# An antibody Fv against a Flavobacterium DUF4348 protein

The Fv covers a mixed surface on the DUF4348 domain-containing protein from Flavobacterium: strands bearing aromatic and aliphatic side chains, a short helical stretch, several acidic loops and the C-terminus. All structures and binding effects described here come from prediction, not experiment.

Target sequence: MKKYFLMFFVLIASLSSASYAQNTKTTVEDFNIFFDKFNSDSKFQVSRVIFPLKYQVNNEDFELTDYTMSKDKYKVLTLNRKSDEKYLKRTLSIKKHKATLQQRGLDNGIYVDYIFELKDNKWFLKTWIDQST

Starting Fv: VH: EVQLQESGPSLVKPSQTLSLTCSVTGDFSLFLRSSWIRKFPGNKLEYMGYIRFFVVPYYHPSLKSRISITRDTSKNQHYLQLSSVTTEDTATYYCANDFDPYWGEGTLVTVSA VL: DIVLTQSPATLSVTPGDSVSLSCRASQSVSKYLHWYQQKSHESPRLLIKYASKRMSGIPSRFSGSGSGTDFTLSINSVETEDFGMYFCQQLRKSPFTFGGGTKLEIK

Modelled complex:
């Protein structure tokens, strides 16, 4: 009885270790799961932005101008807030290595593209292009 | 329904800084522009500038040396500061969100000695 | 700066008349032209965006047309609540200038 019991405990511990190792194997991160966490966890969002963050905004003459933002100046985005849908429509396009979230104003000038990139099987915010009028 | 209300002094002396607050109530989006417009005596309108979340402010070129538009999203407020005012800055000041679908009631500011 | 010239400066009409208000730009603004109404003691109200797109809640008697340098706001069968000031604004090029306005008044 003592011998079977000890073997049984070792087997359970071994199965738990194998199960833990099995759960750590890498797959391509699902964009929708990533996007939900990106919008709900500010620390996670900052870890998934490519810094220095390069982005484009129309200047005073509606010419796209390049800007950069350091991590210490970054402010958290919320790109899935339902109350915003009174003012804008969101369209998400997911490709193998790139995802684009379009925001288009309803009766206003909002026109922004947020571009995400798959890098090392993880999604990152790479840039945005703000052509809002 | 979104409502905007300007607040601040109605009388400012020349050379001082004009400071106005826009308070926004109702359900609005931070992706909308937060802007200031003024109307001079004689019905002349001037778009002073705007700010969006993260975006560098846009300012009217004639004002860019003395204007600041800032925003406090936790208070649903945005602010105008206009330094070194003269009597030519006497106007009714309006706040708005985006290119003017939602305007405040306006506040008359007189610049006088 | 792009200058917007509105004409006529004043338009006196009887309710039921149909009218057209002109806005001319000193250089092309494409379709980046808005129309506003401002009644006495009220804030401006956006009527038409991008030359021809009527805002939600604006009566169908209001319509906008034009592109480039010549723009028109039309009011089919003017009603008593339509009297007031009308302004155009261009959004093509900074600074985003306004026209001088047209006063629509009762004859």
């Amino acid at each position: 009885m003592k011998k079977y019991f000890l073997m049984f405990f070792v087997l359970i511990a071994s199965l738990s270790s194998a199960s833990y190792a099995q759960n750590t194997k890498t797959t391509v991160e699902d964009f929708n799961i990533f996007f939900d966490k990106f919008n709900s966890d500010s620390k996670f969002q900052v870890s998934r932005v490519i810094f220095p963050l390069k982005y484009q905004v129309n200047n005073e003459d509606f010419e796209l101008t390049d800007y950069t933002m350091s991590k210490d100046k970054y402010k958290v985005l919320t790109l899935n807030r339902k109350s915003d849908e009174k003012y804008l429509k969101r369209t998400l396009s997911i490709k193998k290595h790139k995802a684009t979230l379009q925001q288009r104003g309803l009766d206003n000038g909002i026109y922004v593209d947020y571009i995400f990139e798959l890098k090392d099987n993880k999604w990152f915010l790479k840039t945005w292009i703000d052509q809002s009028t | 329904e979104v409502q905007l209300q300007e607040s601040g002094p109605s009388l400012v002396k020349p050379s001082q800084t004009l400071s106005l607050t826009c308070s926004v109530t109702g359900d609005f989006s931070l992706f909308l522009r937060s802007s200031w417009i003024r109307k001079f005596p004689g019905n002349k309108l001037e778009y002073m500038g705007y700010i969006r979340f993260f975006v560098v402010p846009y300012y009217h070129p004639s004002l860019k040396s003395r204007i600041s538009i800032t925003r406090d999203t936790s208070k649903n407020q945005h602010y105008l500061q206009l330094s070194s005012v003269t009597t030519e800055d006497t106007a009714t000041y309006y706040c708005a969100n985006d290119f003017d679908p939602y305007w405040g009631e306006g506040t008359l500011v007189t610049v006088s000695a | 700066d792009i200058v917007l010239t509105q004409s006529p400066a004043t338009l006196s009409v009887t309710p039921g008349d149909s009218v057209s208000l002109s806005c001319r730009a000193s250089q092309s603004v494409s379709k980046y032209l808005h129309w506003y109404q401002q009644k006495s003691h009220e804030s401006p109200r956006l009527l038409i965006k991008y030359a021809s797109k009527r805002m939600s809640g604006i009566p169908s008697r209001f319509s906008g047309s034009g592109s480039g340098t010549d723009f028109t706001l039309s009011i089919n069968s003017v009603e008593t609540e339509d009297f007031g000031m009308y302004f155009c604004q261009q959004l093509r090029k900074s600074p985003f200038t306004f026209g001088g306005g047209t006063k629509l008044e009762i004859k």

Numbering runs sequentially along each chain rather than following an antibody scheme. Binder residues are marked heavy or light, and all others belong to the target. Each variant is compared with the template, the best design so far.

## Heavy CDR-H1 and its surroundings

Heavy Phe31 to Gly with heavy Leu32 to Pro ranks lower than the start. Heavy Phe31 nestles among Leu79, Asp84, Leu88, Gln103 and Ile110, whereas glycine holds no lasting contact. Proline keeps the leucine's contact with Ile110 but gives up Tyr87 and Asn108, and the pose shifts. Lost packing and altered backbone flexibility may both contribute.

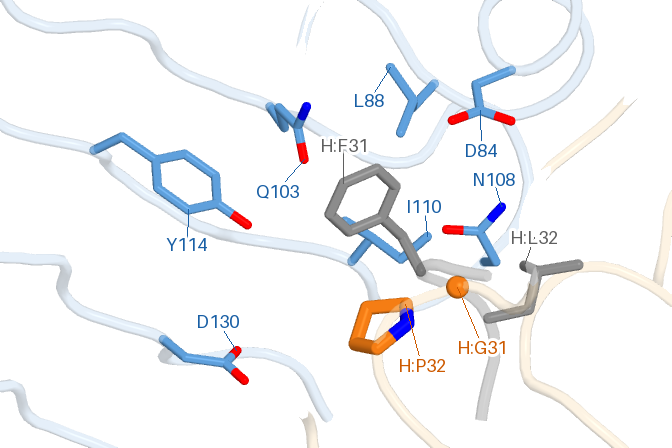
Heavy Phe31 to Gly and heavy Leu32 to Pro, with old side chains gray, new ones orange, and target residues including Asp84, Leu88 and Ile110 blue. In every panel, a dashed line is a polar contact in that particular model; the description keeps to bonds found in a majority of the models.

Heavy Arg33 to Tyr with heavy Tyr58 to Met is disfavored by the calculation. The hydrogen bond from heavy position 33 moves from the backbone of Thr133 to that of Ser132, and the methionine rests against Glu60. Heavy Phe31 loses Leu79 and Gln103, so disturbed CDR-H1 packing may outweigh the new contacts.

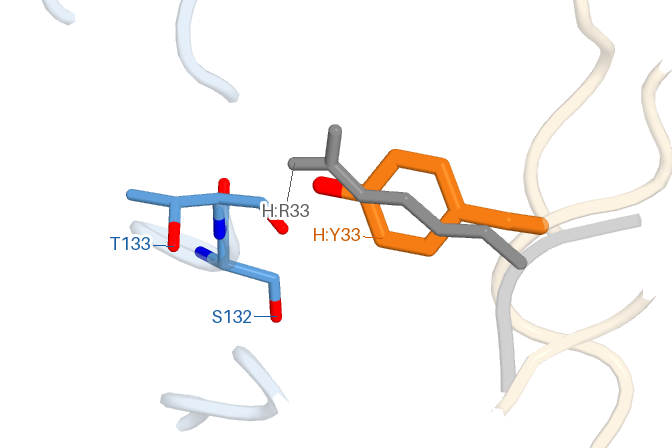
Heavy Arg33 to Tyr beside Ser132 and Thr133.

## The acidic loops and the hydrophobic patch

Light Met55 to Arg with light Leu91 to Glu ranks higher and becomes the template. Where methionine simply lies against Asp107, arginine forms a salt bridge, a plausible gain on this acidic loop. Light position 91 only grazes Phe62 with either residue, and heavy Arg52 loses its salt bridge to Asp130. The pair's effects are not separated here.

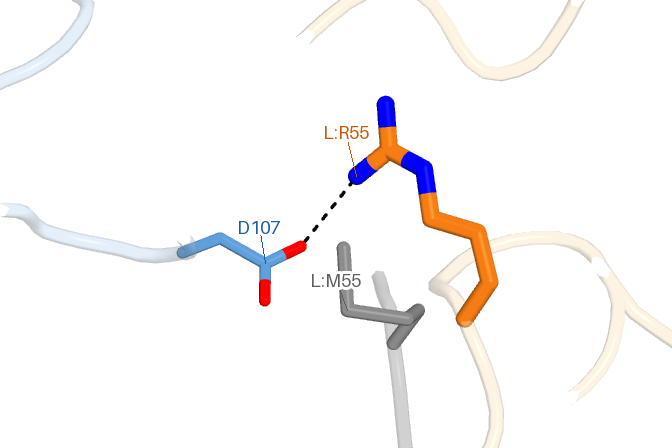
Light Met55 to Arg beside Asp107.

With heavy Phe54 to Trp and light Ser94 to Gly, predicted binding is stronger, and both carry forward. Tryptophan meets the same patch of Met69, Tyr74, Lys75, Leu77 and Trp128, which its larger ring may cover more fully. Glycine trades the serine's packing against Glu60 for a backbone hydrogen bond to Asp61. Either could supply the gain.

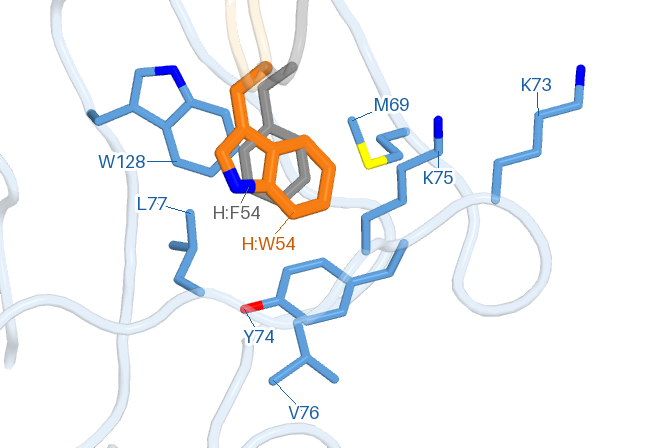
Heavy Phe54 to Trp among Met69, Tyr74, Lys75, Leu77 and Trp128.

Heavy Arg52 to Glu is far less likely to bind, by the model. A hydrogen bond to the Thr133 backbone gives way to a carboxylate close to Asp130, suggesting charge repulsion. Heavy Ser29 and heavy Phe31 also lose hold of Asp84.

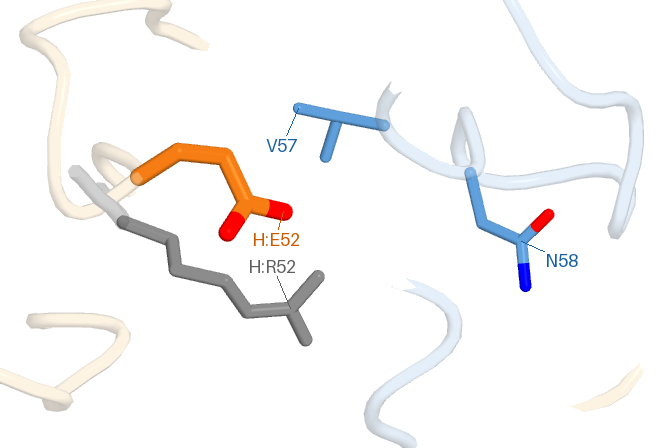
Heavy Arg52 to Glu near Val57 and Asn58, with the old binder overlaid on the new pose.

Heavy Arg52 to Val is favored by the calculation and joins the template. Valine gives up the same hydrogen bond but packs against Val57, while heavy Leu30 replaces heavy Phe31 against Asp84 and Leu88. A compact nonpolar side chain seems to suit this site better than either charged one.

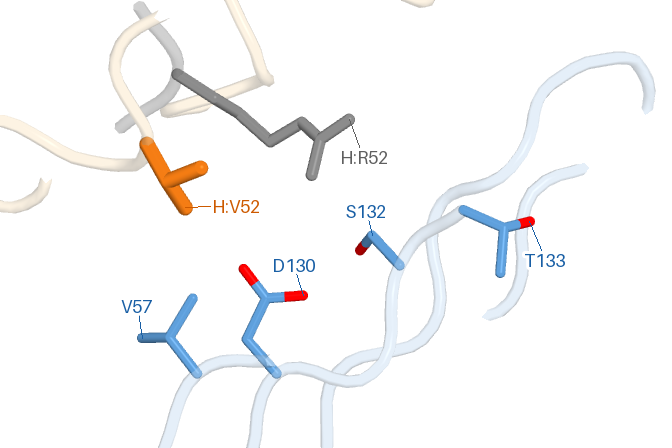
Heavy Arg52 to Val with Val57, Asp130, Ser132 and Thr133.

## The CDR3 loops

Heavy Phe99 to Ile with light Glu91 to Leu ranks far lower. Packing at heavy position 99 moves from Tyr87 to Ile110, and light position 91 loses its glancing contact with Thr133. Further off, heavy Phe31 leaves Leu77 and heavy Tyr50 leaves Glu60, suggesting a broader rearrangement.

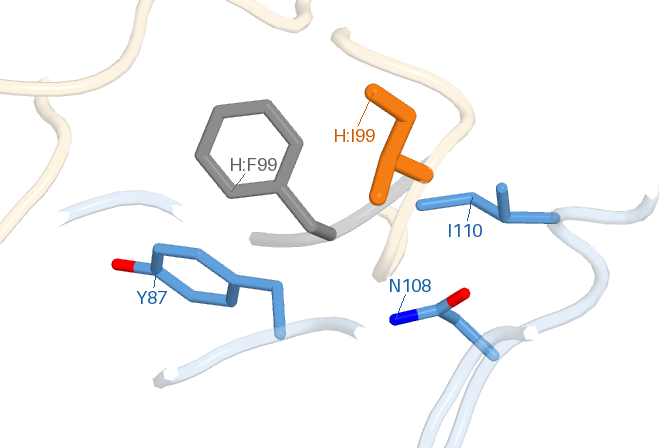
Heavy Phe99 to Ile with Tyr87, Asn108 and Ile110.

Heavy Phe99 to Ile alone leaves predicted binding about the same and is not kept. Isoleucine retains the contact with Tyr87, which heavy Tyr102 now also meets. An aromatic ring appears dispensable here in this template.

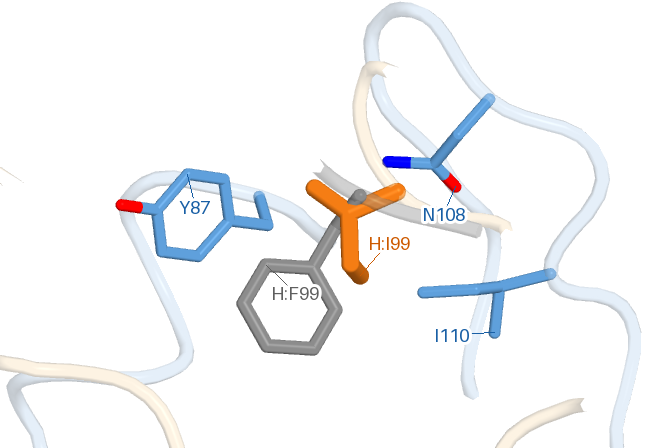
Heavy Phe99 to Ile near Tyr87, Asn108 and Ile110.

Heavy Asp98 to Thr with heavy Phe99 to Ile is strongly disfavored by the calculation. Heavy position 98 only brushes Asn108 before and after, but the isoleucine slips off Tyr87, and CDR-H1 loses contacts with Arg81 and Asp84. Since isoleucine alone is tolerated, the threonine is implicated, by itself or in combination, perhaps through loop shape.

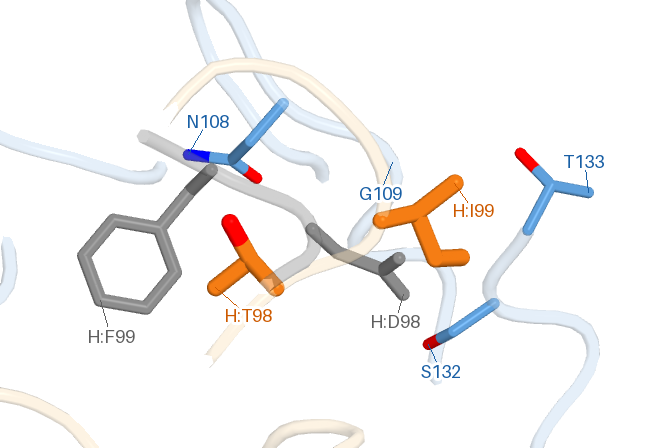
Heavy Asp98 to Thr and heavy Phe99 to Ile near Asn108 and Gly109, with the old binder overlaid on the new pose.

For light Glu91 to Leu alone, predicted binding is weaker, so glutamate stays. Both residues skim Phe62 and only glutamate reaches Thr133, contacts too faint to explain the result. Heavy Phe31 again leaves Leu77 and heavy Tyr50 leaves Glu60, so glutamate may help indirectly to seat the heavy chain.

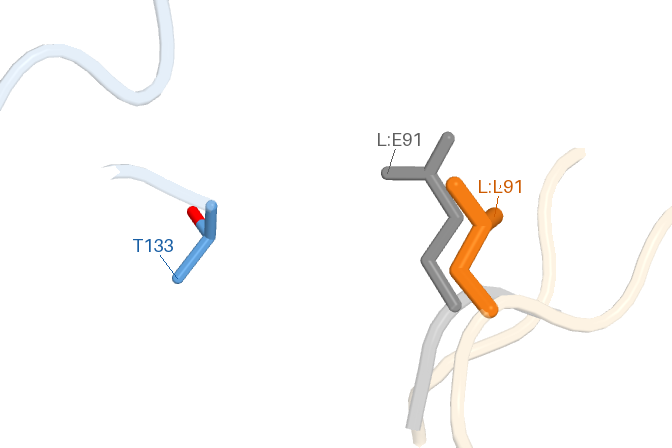
Light Glu91 to Leu near Thr133.

## The heavy chain along the loops and helix

Heavy Arg33 to Asn with heavy Tyr50 to Ile ranks far below the template. Beforehand, the arginine just reaches Thr133 and the tyrosine lies against Glu60. The model cannot place this variant reliably, so its contacts and the cause of the drop remain uncertain.

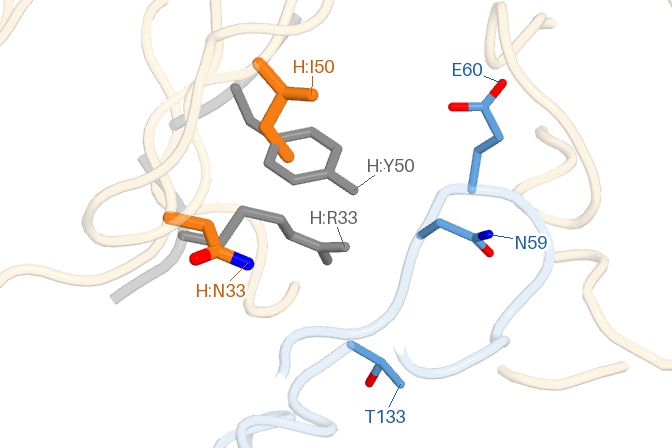
Heavy Arg33 to Asn and heavy Tyr50 to Ile with Asn59, Glu60 and Thr133.

Heavy Tyr58 to Phe is more likely to bind, by the model, and becomes the template. Removing the hydroxyl costs hydrogen bonds to Tyr67 and the Asn58 backbone, yet the ring keeps Asn59 and Glu60 and gains Val57. Nonpolar packing may be worth more here than polar bonds that must compete with water.

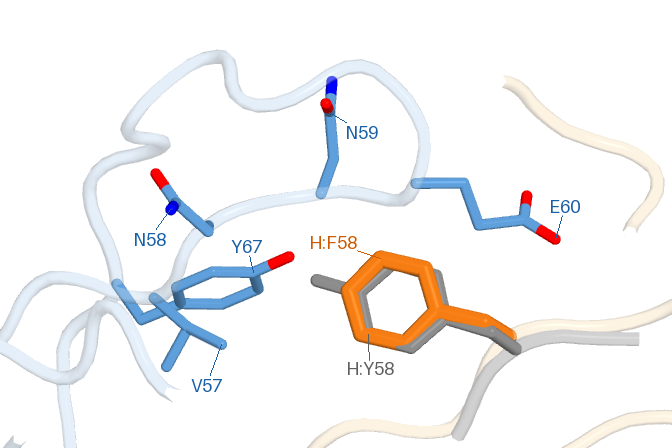
Heavy Tyr58 to Phe among Val57, Asn58, Asn59, Glu60 and Tyr67.

Heavy Ser29 to Lys ranks about level with the template and is not adopted. Serine hydrogen-bonds to Asp84 and the Thr78 backbone, while lysine finds no stable partner. New packing of heavy Phe28 against Asp84 and heavy Tyr102 against Tyr87 may compensate.

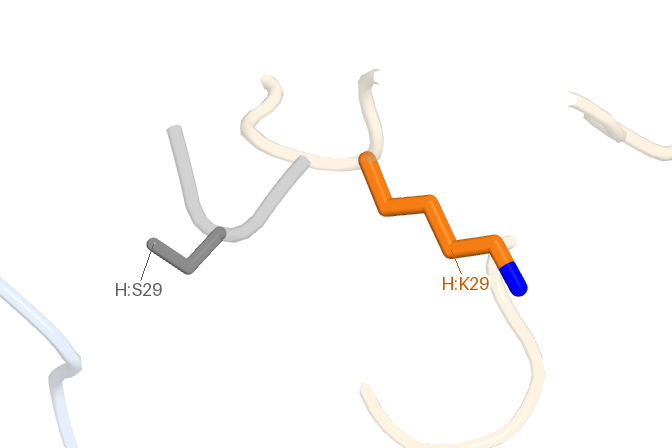
Heavy Ser29 to Lys, with the old binder overlaid on the new pose and no target residue near enough to draw.

Heavy Ser29 to Asp also makes little difference to predicted binding, and serine stays. Aspartate exchanges the serine's hydrogen bonds for a salt bridge with Arg81. Tolerance of either charge suggests that this position is not decisive.

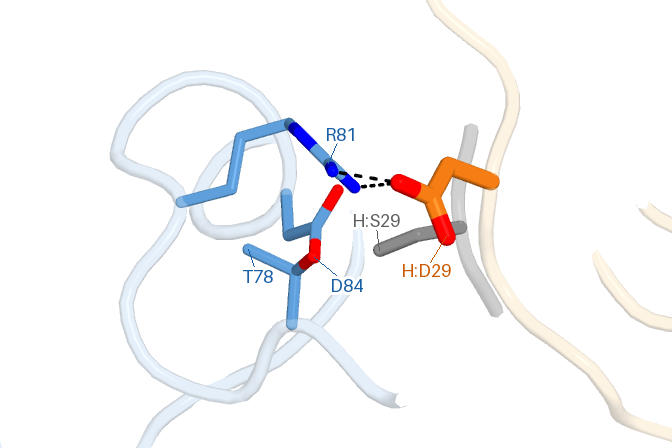
Heavy Ser29 to Asp with Thr78, Arg81 and Asp84.

## The CDR2 loops

Heavy Val56 to Ile with light Tyr50 to Leu ranks lower. Isoleucine adds Val57 to the valine's contacts with Tyr55 and Tyr67, but leucine loses the tyrosine's hydrogen bond and packing with Thr133. Heavy Trp54 also parts from Trp128. Either release of the target's C-terminus or crowding in CDR-H2 could be responsible.

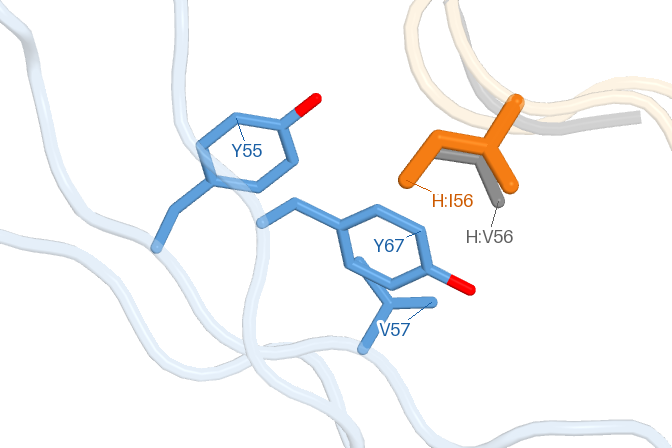
Heavy Val56 to Ile with Tyr55, Val57 and Tyr67.

With heavy Tyr50 to Phe and heavy Trp54 to Tyr, predicted binding is much weaker. Heavy position 50 no longer holds Glu60. Heavy Tyr54 keeps Met69 and Trp128 but loses Tyr74, Lys75, Leu77 and the tryptophan's hydrogen bond to the Lys73 backbone. Poorer coverage of this patch is a plausible cause, though neither substitution is tested alone.

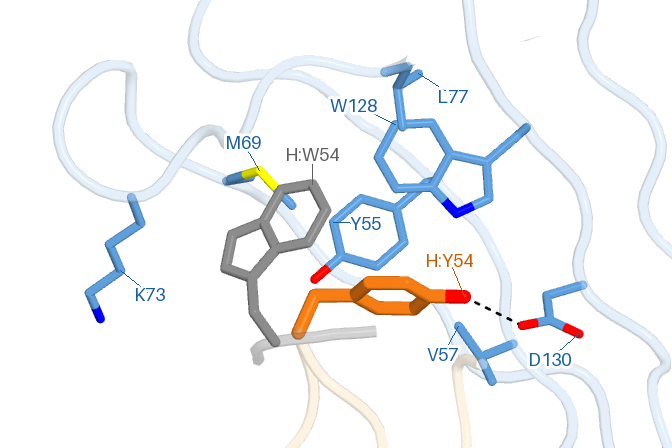
Heavy Trp54 to Tyr near Met69, Lys73, Leu77 and Trp128.

Light Ser56 to Asp is neither favored nor disfavored by the calculation, and the template stands. The backbone hydrogen bond to Asp107 persists, and added packing against that residue may offset bringing like charges together.

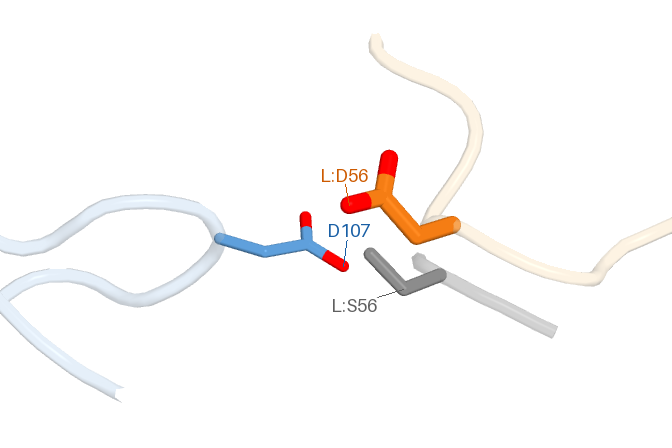
Light Ser56 to Asp beside Asp107.

## The whole interface

The best design combines heavy Arg52 to Val, heavy Phe54 to Trp, heavy Tyr58 to Phe, light Met55 to Arg, light Leu91 to Glu and light Ser94 to Gly. It ranks far higher than the start, and its interface is predicted with confidence.

Final Fv: VH: EVQLQESGPSLVKPSQTLSLTCSVTGDFSLFLRSSWIRKFPGNKLEYMGYIVFWVVPFYHPSLKSRISITRDTSKNQHYLQLSSVTTEDTATYYCANDFDPYWGEGTLVTVSA VL: DIVLTQSPATLSVTPGDSVSLSCRASQSVSKYLHWYQQKSHESPRLLIKYASKRRSGIPSRFSGSGSGTDFTLSINSVETEDFGMYFCQQERKGPFTFGGGTKLEIK

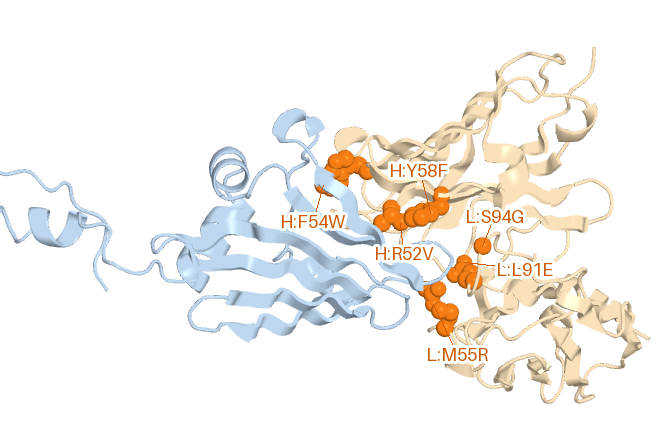
The final complex, with the target pale blue, the binder pale orange and side chains that differ from the start as orange spheres.

The predictions favor a largely nonpolar CDR-H2, with compact heavy Val52 and aromatic heavy Phe58 against Val57, and heavy Trp54 spanning the patch around Met69, Leu77 and Trp128. In CDR-H1, they favor keeping hydrophobic side chains against Leu77, Leu88 and Ile110. The preferred light chain offers polar partners: light Arg55 for Asp107, light Tyr50 for Thr133 and the backbone of light Gly94 for Asp61. Support for these partners, for the CDR-H1 packing and for heavy Trp54 comes only from paired substitutions. Light Glu91 and probably heavy Asp98 are worth keeping despite scant direct contact.

Heavy position 29 accepts either charge, light position 56 accepts aspartate, and heavy position 99 accepts isoleucine as a lone change. The calculation disfavors a negative charge at heavy position 52 beside Asp130, along with paired changes that strip CDR-H1 of its packing or replace Tyr50 of the heavy or light chain.